# A nanobody against a Bacteroidota N-acetyltransferase

The target is an N-acetyltransferase from Bacteroidota, possibly one domain of a larger protein.

Target sequence: MASINYRSEVLSSDPDTIERLIRSSGFFYENEIPVARSLAEETLQQGEKSGYKFIFAEQDGKTVGYAAYGFVDGTDATYDLYWIAVDDSLRGKGIGKGILLKLIQSLKEENARHLIAETSSLKKYDPTRNFYLKTGFVQQAVLPDFYRLGDDKIFFVLKLNSLTPANS

The binder is a nanobody of 117 residues.

Starting sequence: EVQLVESGGGLVQTGGSLRLSCTASGSPFAIYPFGWYRQVPGTQYELVAGIDMLGGTDYEDSVKGRFTISRDNAKNTLYLQMNSLKPEDTGMYYCAGKKLGRSKLSWGQGTQVTVSS

This is the structural model for those sequences.
């Protein structure tokens, strides 16, 4: 069985790969694709100065999943998880969890305090919400009818306990 | 850093229409929520219309039904269609945007809209 390798550097092919993964997953709208591609394109042009970070999961030389995240300006080490997507044909095989664990490891190395993930209240997203709960996120807030009537935005927060308190 | 350039302002009679454009360069357009702001000199800036990265819109009450904000990511251009213009719509109109994850607004130089009675 081929192992999963992880990389954080964005390759010139990755905007197209991101489009494929987001479309394949079935959880995202078409109008998210230009935004998701543009984060990678900005990072290709600006490197670390873009403020956006990535984890790509690779199997047999093919990118099979990814996450995009970034620092929340004006905060004390809070990060947003923008997207996490896995090739639909490979869902249920722990790839998403592997990506998230690698992302958490990177955030702990940066002394991050919080990782924020947002998702919909619709039943379609029950697997996504369960994924966050099982990996240590806690539901902290709900914005009712944010997307449309009956479709709420739910905020999940992962507290990162690797920080050493300064003189506390 | 994104550079924003507005155009399309001018003199128009009450009841007329104008279409403002804002062209972005220097940073990917798609990662910005944008807004149109207006100001009469000596007053505070007023948010007229906003549009998020996914096309969701919001409007100040006095322009609802008359103004339409839109974005064309392929052309890196933000628009404000202004219909049924009134003299109180007179002012300098600015586009502004805030890159995803940032707190600082980037502003254009503005375009003048004057509505004669």
């Amino acid at each position: 069985m081929a192992s999963i390798n992880y990389r954080s550097e964005v390759l010139s092919s990755d905007p197209d790969t991101i489009e494929r993964l987001i479309r394949s997953s079935g959880f995202f709208y078409e109008n998210e694709i230009p935004v998701a591609r543009s984060l990678a394109e900005e990072t290709l042009q600006q490197g670390e100065k873009s403020g956006y970070k990535f984890i790509f999961a690779e199997q047999d030389g093919k990118t099979v999943g990814y996450a995009a995240y970034g620092f929340v300006d004006g905060t004390d080490a809070t990060y947003d998880l923008y997207w996490i997507a896995v090739d639909d044909s490979l869902r249920g095989k722990g790839i998403g969890k592997g990506i998230l664990l690698k992302l958490i490891q990177s955030l702990k190395e940066e002394n991050a305090r919080h990782l924020i993930a947002e998702t919909s209240s619709l039943k379609k997203y029950d697997p996504t919400r369960n994924f966050y709960l099982k990996t240590g996120f806690v539901q902290q807030a709900v914005l009712p009818d944010f997307y449309r009537l009956g479709d709420d935005k739910i905020f999940f927060v992962l507290k990162l306990n690797s920080l050493t308190p300064a003189n506390s | 850093e994104v550079q924003l350039v507005e155009s399309g302002g001018g003199l128009v009679q009450t009841g007329g229409s104008l279409r403002l454009s804002c062209t972005a360069s220097g940073s990917p357009f798609a990662i910005y929520p944008f807004g149109w702001y207006r100001q009469v000199p000596g007053t505070q800036y007023e948010l007229v219309a906003g549009i998020d990265m996914l096309g969701g819109t919001d409007y100040e009450d006095s322009v609802k039904g008359r103004f339409t904000i839109s974005r064309d990511n392929a052309k890196n251009t933000l628009y404000l269609q202004m219909n049924s213009l009134k003299p109180e719509d007179t002012g300098m109109y600015y586009c502004a945007g805030k890159k995803l994850g940032r707190s600082k607004l980037s502003w254009g130089q503005g375009t003048q809209v004057t509505v004669s009675s």

The target site includes a helical stretch from Asn31 to Ser50, loop residues Gly51, Tyr52 and Asp73, and strand residues Phe71, Tyr82 and Trp83. Numbering is sequential along each chain, not an antibody scheme. Every structure and binding outcome here comes from computation, not experiment.

Each mutant is made from, and compared with, the template: the best design so far. Mutations always refer to the binder.

## Ser27Asn/Leu54Asp/Ser103Phe

Ser27 in CDR1 grazes target Glu42, Leu54 in CDR2 packs against target Asn31 and Glu32, and Ser103 in CDR3 hydrogen-bonds to target Asp73. Predicted binding with these mutations worsens greatly, and no reliable pose emerges. Asp54 may repel Glu32, while phenylalanine lacks serine's hydrogen-bonding hydroxyl.

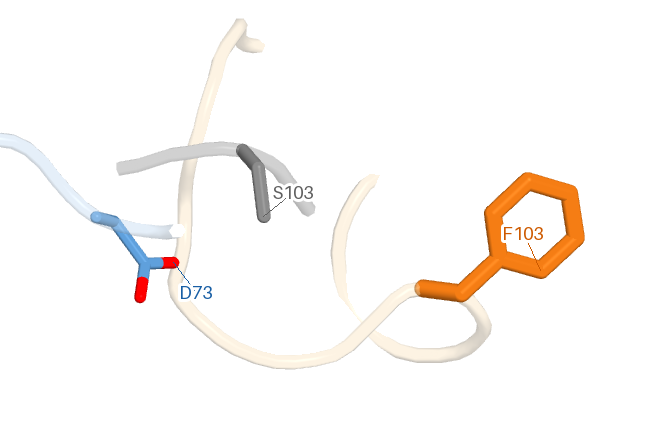
Ser103Phe is laid onto the template pose near target Asp73, with the old side chain gray, the new one orange and target residues blue. In every panel, a dashed line is a polar contact in that particular model; the text goes by what most predictions agree on, which may be fewer bonds.

## Ile31Leu/Met53Ala

Ile31 in CDR1 sits against target Ser38, Leu39, Glu42 and Tyr52, and Met53 in CDR2 rests on target Val35. For predicted binding, this pair is strongly detrimental. The model cannot place the binder confidently. Alanine may be too short to cover Val35, though the leucine could also contribute.

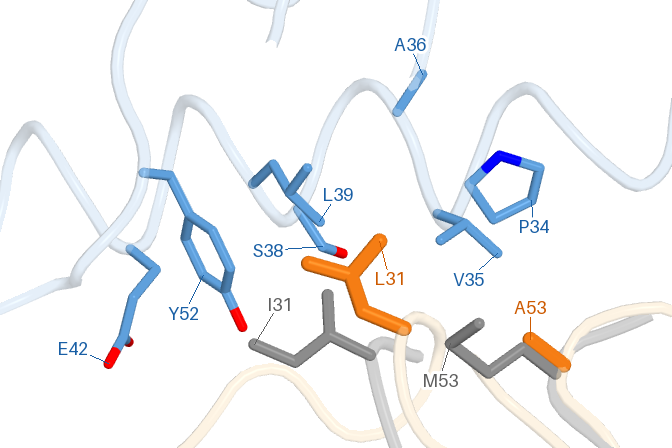
Ile31Leu/Met53Ala is overlaid on the template pose beside target Val35, Leu39 and Tyr52.

## Ser27Asp/Met53Ile/Ser103Thr

These mutations replace the binder residues beside target Glu42, Val35 and Asp73, respectively. According to the prediction, they make the binder worse at holding the target.

The pose shifts. Ile53 touches target Glu32 and Val35 and makes a backbone hydrogen bond to target Asn31, but Thr103 only packs against Asp73, and Asp27 finds no steady partner. Binder Pro28 and Ile31 leave Glu42. Lost hydrogen bonds to Asp73 and an acid near Glu42 are both plausible costs.

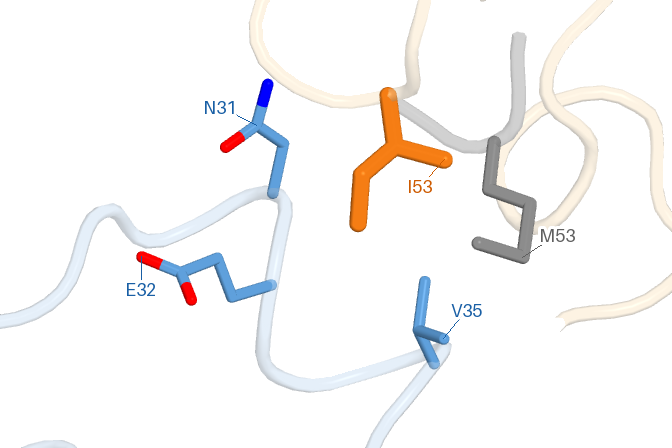
Met53Ile is shown with target Asn31, Glu32 and Val35.

## Ser27Glu/Ala30Val/Lys99Glu

Ser27 lies near target Glu42, and Ala30 touches target Pro34. Lys99 in CDR3 packs against target Tyr52 and forms a salt bridge with Glu42. With these mutations, modelled binding weakens sharply, leaving no dependable pose. Replacing the salt bridge with acids around Glu42 probably causes repulsion.

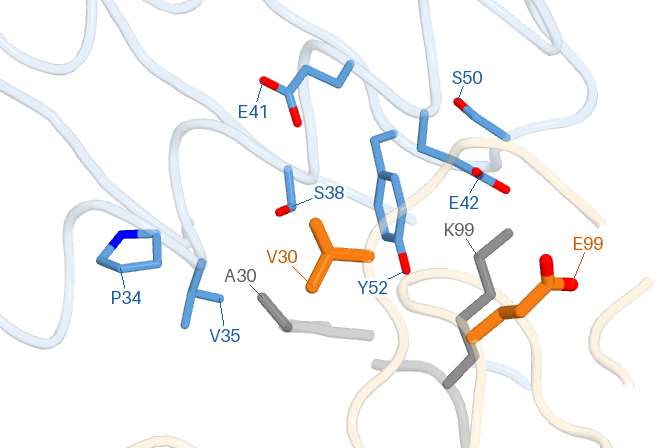
Ala30Val/Lys99Glu is laid onto the template pose near target Pro34, Glu42 and Tyr52.

## Ala30His/Met53Tyr

Ala30 and Met53 cover neighboring target residues, Pro34 and Val35. Predicted binding with the two rings worsens.

In a shifted pose, His30 meets target Ser38, while Tyr53 packs against target Glu32 and Val35. Binder Leu100 gains target Trp83, but Ile31 loses target Ser38 and Leu39, and Pro28 loses Glu42. The added bulk may lever CDR1 out of place.

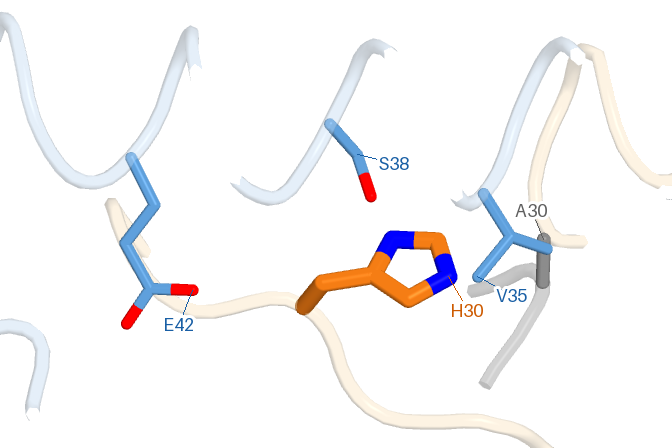
Ala30His appears with target Val35, Ser38 and Glu42, the old binder laid onto the new pose.

## Lys99His/Arg102Asn

Lys99 pairs with target Glu42, and Arg102 in CDR3 hydrogen-bonds to the backbone of target Ser50. For modelled binding, the changes are very detrimental, and the pose becomes uncertain. Both replacements are shorter and largely uncharged, so they probably suit this acidic surface less well.

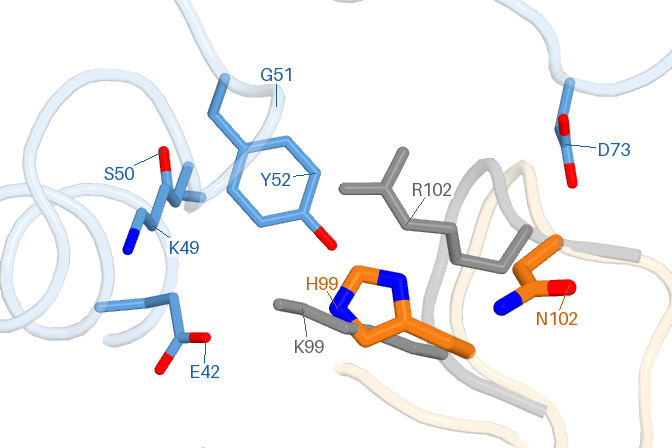
Lys99His/Arg102Asn is overlaid on the template pose near target Glu42, Ser50 and Asp73.

## Ile31Leu/Arg102Tyr

Ile31 packs around target Leu39 and Tyr52, while Arg102 reaches target Ser50. According to the prediction, this pair makes the binder far worse at holding the target. No trustworthy pose remains. Losing arginine's charge and flexible reach may matter, but that cannot be separated from the leucine's effect.

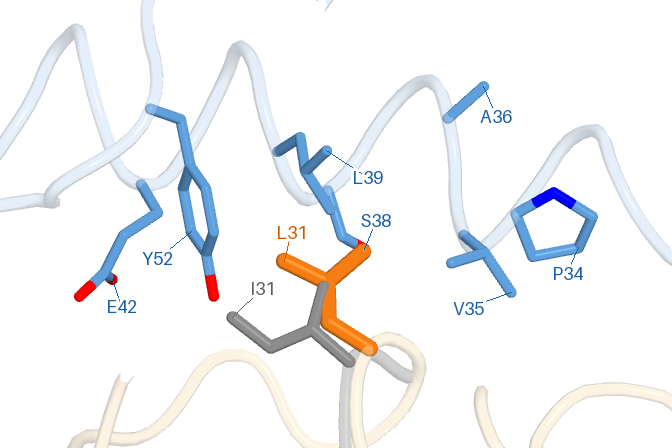
Ile31Leu is laid onto the template pose beside target Ser38, Leu39, Glu42 and Tyr52.

## Ile31Leu/Leu54Tyr

Ile31 contacts the middle of the target's helical stretch, and Leu54 its start, at Asn31 and Glu32. With this pair, predicted binding weakens greatly. The binder's placement is unreliable, so contacts cannot explain the loss.

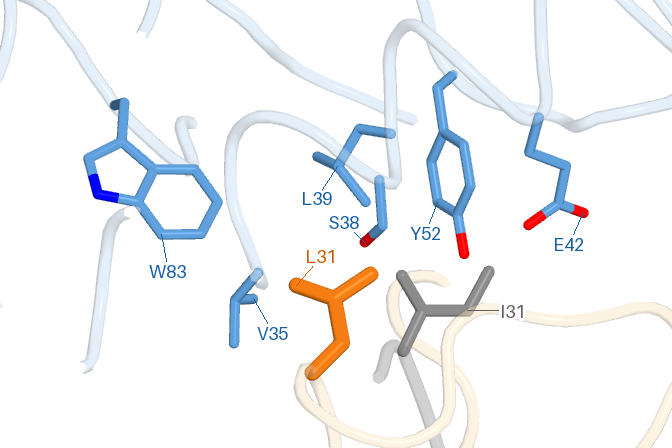
Ile31Leu is shown with target Val35, Leu39, Tyr52 and Trp83.

## Ile31Leu/Leu54Tyr/Leu100Phe

The same pair is joined by a mutation at Leu100 in CDR3, which packs against target Leu39 and Tyr82 and makes a backbone hydrogen bond to target Tyr52. Predicted binding with all three improves, and this mutant becomes the template.

Phe100 keeps those contacts and adds target Val35 and Trp83. Leu31 retains isoleucine's partners, and Tyr54 also reaches Val35. Binder Ser27 now hydrogen-bonds to target Glu42, although Gly101 loses its backbone bond to target Asp73.

Only Leu100Phe separates this mutant from the previous one, so it accounts for the recovery in this background. Its ring probably fills the hydrophobic patch more completely. Whether the other two mutations help remains unknown.

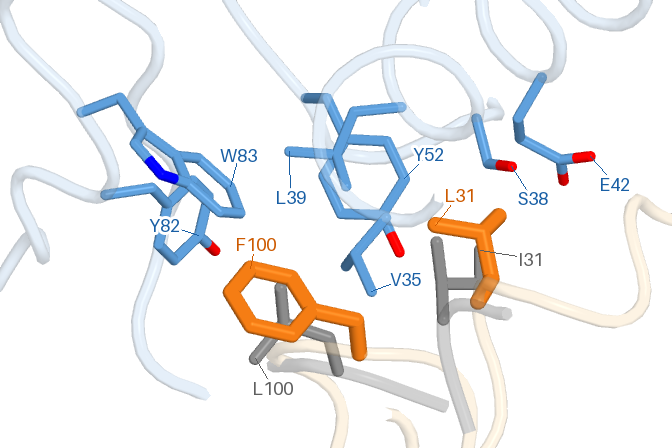
Ile31Leu and Leu100Phe are shown among target Val35, Leu39, Tyr52, Tyr82 and Trp83.

## Pro28Gln/Gly56Leu

Pro28 in CDR1 rests on target Ser38 and Glu42, while Gly56 in CDR2 has no steady target contact. For predicted binding, the pair is beneficial, and both mutations enter the template.

Gln28 adds packing against target Glu41 and hydrogen bonds to target Glu42 and Gln45. Binder Gly26 bonds to target Gln46, while Ala30 loses target Pro34 and Phe100 loses Val35. The polar contacts may help, but Leu56, despite having no steady partner, could act through loop shape.

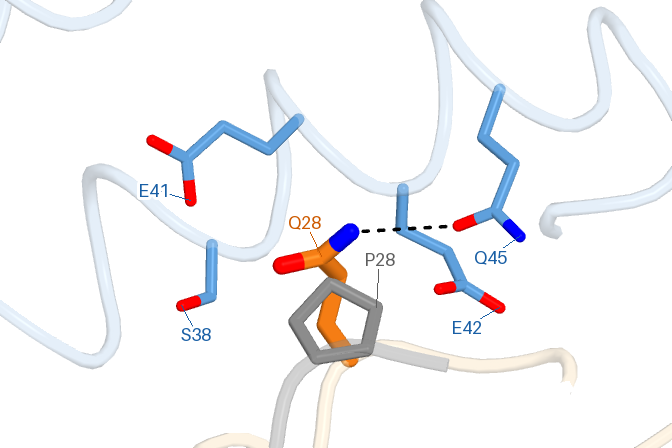
Pro28Gln is shown with target Ser38, Glu41, Glu42 and Gln45.

## Leu31Lys/Arg102Ile

Leu31 packs against target Leu39 and Tyr52. Arg102 now forms a salt bridge with target Asp73 and hydrogen-bonds to the backbone of target Phe71. According to the prediction, these mutations leave the binder much worse at holding the target, without a credible pose. Lysine likely brings charge into nonpolar packing, while isoleucine cannot make arginine's side-chain bonds.

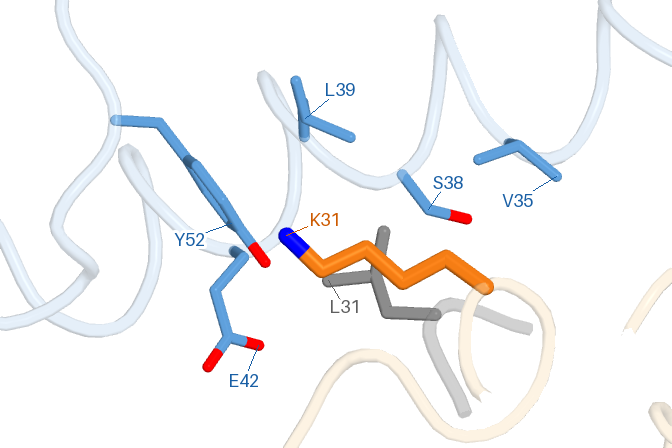
Leu31Lys is overlaid on the template pose near target Leu39, Glu42 and Tyr52.

## Gly26Ala/Gln28Met/Arg102Gln

Gly26 bonds through its backbone to target Gln46, Gln28 bonds to target Glu42 and Gln45, and Arg102 pairs with target Asp73. With these mutations, computed binding weakens severely, and the pose is unresolved. Losing the amide at 28 or the charge at 102 could be responsible, as could restricting the glycine backbone.

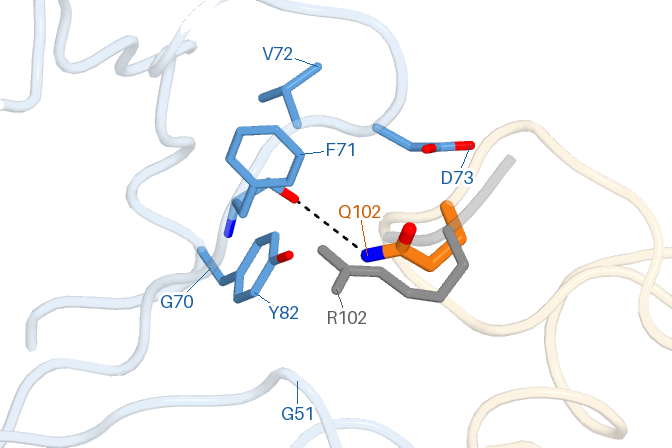
Arg102Gln is shown with target Gly51, Phe71 and Asp73.

## Gln28Pro/Pro33Ala

Gln28 lies along target Ser38, Glu41, Glu42 and Gln45, whereas Pro33 in CDR1 makes no steady target contact. Predicted binding with this pair improves, giving a new template.

The restored Pro28 packs against Ser38, Glu41 and Glu42. Binder Ala30 regains target Pro34, and Phe100 regains Val35. The bonds to target Gln45 and Gln46 disappear, as does Arg102's salt bridge, so these seem dispensable.

The net change across the last two accepted mutants is Pro33Ala/Gly56Leu. Neither residue steadily touches the target, which suggests an indirect effect on loop conformation.

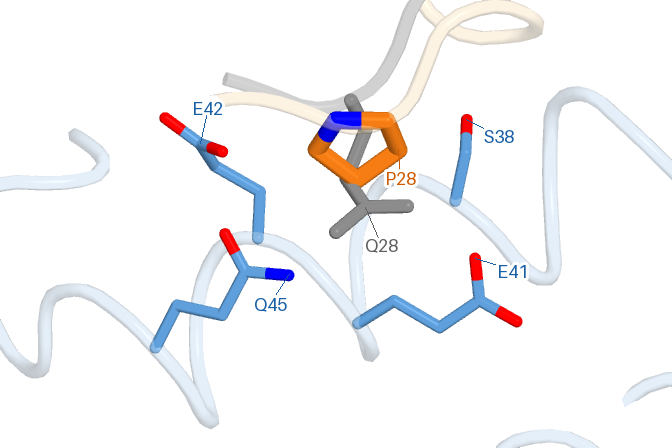
Gln28Pro is shown beside target Ser38, Glu41, Glu42 and Gln45.

## Tyr54Ser/Phe100Trp/Gly101Tyr

Tyr54 covers target Asn31, Glu32 and Val35, Phe100 occupies the hydrophobic patch, and Gly101 brushes target Phe71, Asp73 and Tyr82. For predicted binding, this set is highly detrimental. No convincing pose forms. Serine probably gives up packing, while two bulkier residues may crowd CDR3.

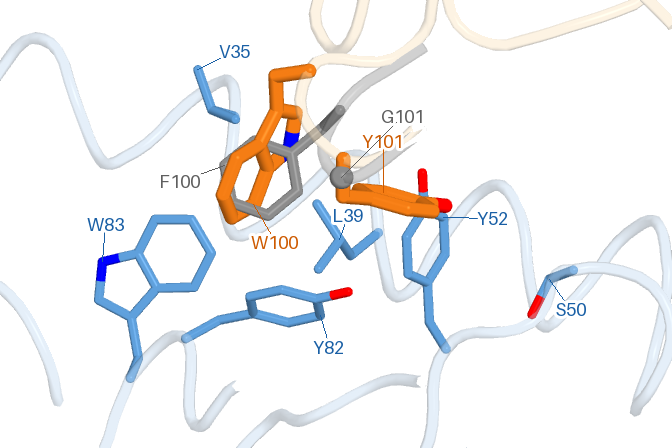
Phe100Trp/Gly101Tyr is laid onto the template pose near target Leu39, Tyr82 and Trp83.

## Leu31Trp/Gly101Arg

Leu31 nestles among target Ser38, Leu39, Glu42 and Tyr52, and Gly101 lies near target Asp73. According to the prediction, the pair makes the binder far worse at holding the target.

The binder moves. Trp31 sits on target Pro34, Val35 and Ser38, while Arg101 forms a salt bridge with target Glu32 and touches target Tyr147. Binder Ser27 and Pro28 lose contacts along the helix. The larger side chains apparently do not fit the original pose, and the new salt bridge does not compensate.

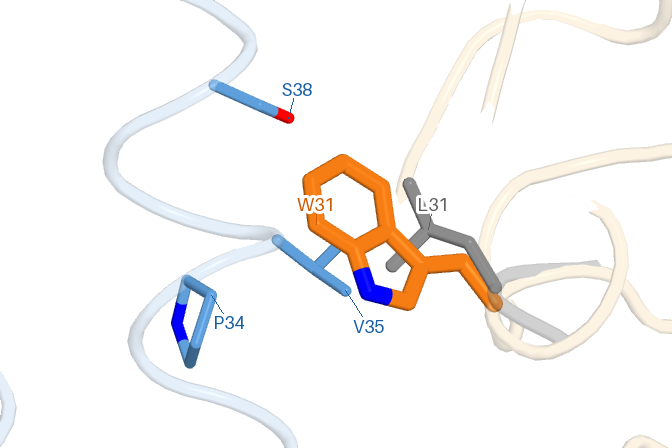
Leu31Trp appears with target Pro34, Val35 and Ser38, the old binder laid onto the new pose.

## Tyr54Glu/Gly101Met/Ser103Thr

Tyr54 packs against target Glu32, Gly101 skims target Tyr82, and Ser103 hydrogen-bonds to target Asp73. With these mutations, predicted binding weakens greatly, and the model settles on no firm pose. Glu54 may repel Glu32, and the extra bulk at 101 and 103 may disturb the loop beside Asp73.

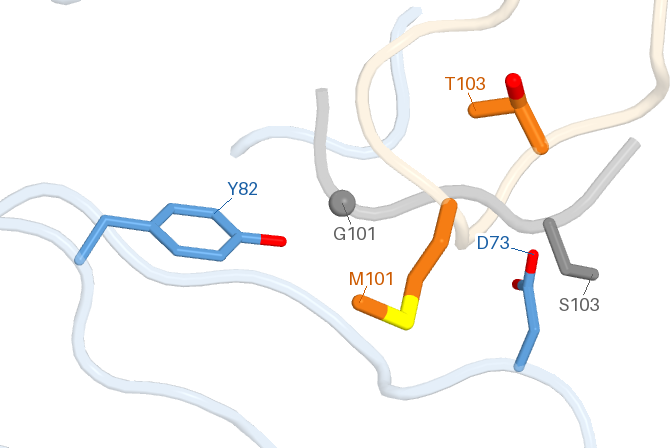
Gly101Met/Ser103Thr is overlaid on the template pose near target Asp73 and Tyr82.

## Leu31Asn/Tyr54Ser/Phe100Asp

Leu31, Tyr54 and Phe100 together cover target Val35, Leu39, Tyr52, Tyr82 and Trp83. Modelled binding with these polar replacements worsens drastically, with no reliable placement. They probably strip away the hydrophobic center of the interface, and burying aspartate there would be costly.

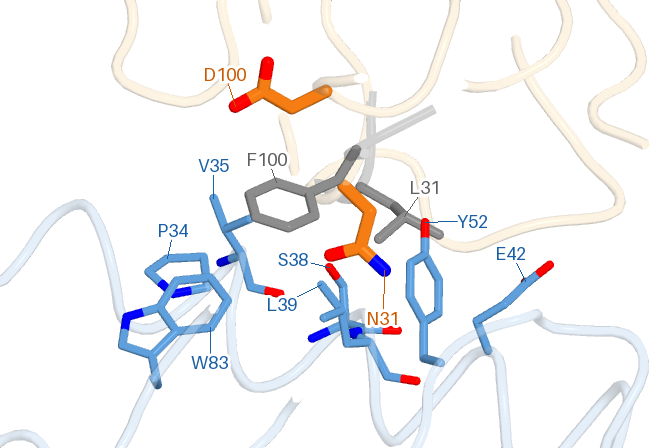
Leu31Asn/Phe100Asp is laid onto the template pose near target Val35, Leu39, Tyr52 and Trp83.

## Ser27Gly/Lys99Arg

Both old residues engage target Glu42, Ser27 by a hydrogen bond and Lys99 by a salt bridge. For predicted binding, the pair is detrimental.

Arg99 keeps the salt bridge and adds a hydrogen bond to target Tyr52, but Gly27 has no steady contact. Binder Pro28 loses target Ser38 and Glu41, and Ala30 loses Pro34. Glycine may loosen CDR1, though arginine's bulk could also displace it.

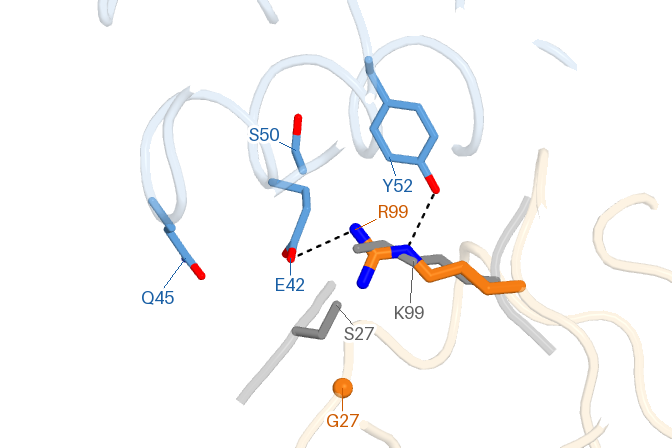
Ser27Gly/Lys99Arg is shown with target Glu42, Gln45, Ser50 and Tyr52.

## The final design

The best design is the template produced by Gln28Pro/Pro33Ala. Relative to the start, it carries Ile31Leu/Pro33Ala/Leu54Tyr/Gly56Leu/Leu100Phe. It is predicted to bind far better, with a confidently modelled interface.

Final sequence: EVQLVESGGGLVQTGGSLRLSCTASGSPFALYAFGWYRQVPGTQYELVAGIDMYGLTDYEDSVKGRFTISRDNAKNTLYLQMNSLKPEDTGMYYCAGKKFGRSKLSWGQGTQVTVSS

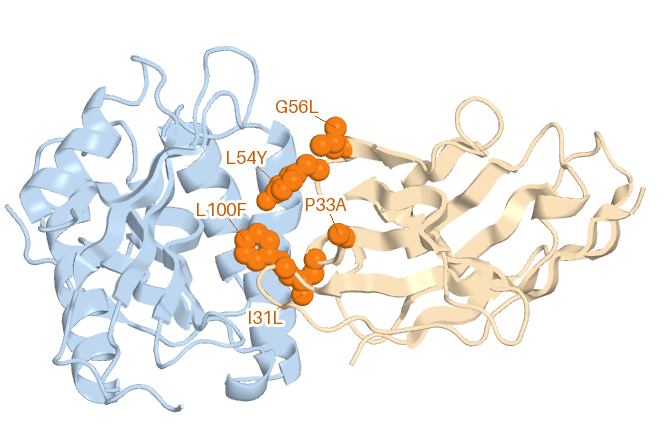
The final complex shows the target in pale blue, the binder in pale orange and side chains that differ from the start as orange spheres.

## What this target wants

The predictions favor a hydrophobic center with a polar rim. The clearest evidence supports phenylalanine at binder position 100, against target Val35, Leu39, Tyr82 and Trp83. Beside it, they favor a medium aliphatic residue at 31, with Met53 and Tyr54 covering Val35.

At the rim, the preferred arrangement has binder Lys99 and Ser27 engaging target Glu42, Ser103 bonding to target Asp73, and Arg102 reaching the backbone of target Gly51 and Phe71. Pro28 and a small residue at 30 fit along the helix. Ala33 and Leu56 are worth keeping, although contacts do not explain their role.

The predictions disfavor acids near target Glu32 or Glu42, polar residues in the center, bulk at binder positions 30, 31 and 101, and replacing Arg102. Since mutations always come in groups here, these warnings are inferences about individual positions.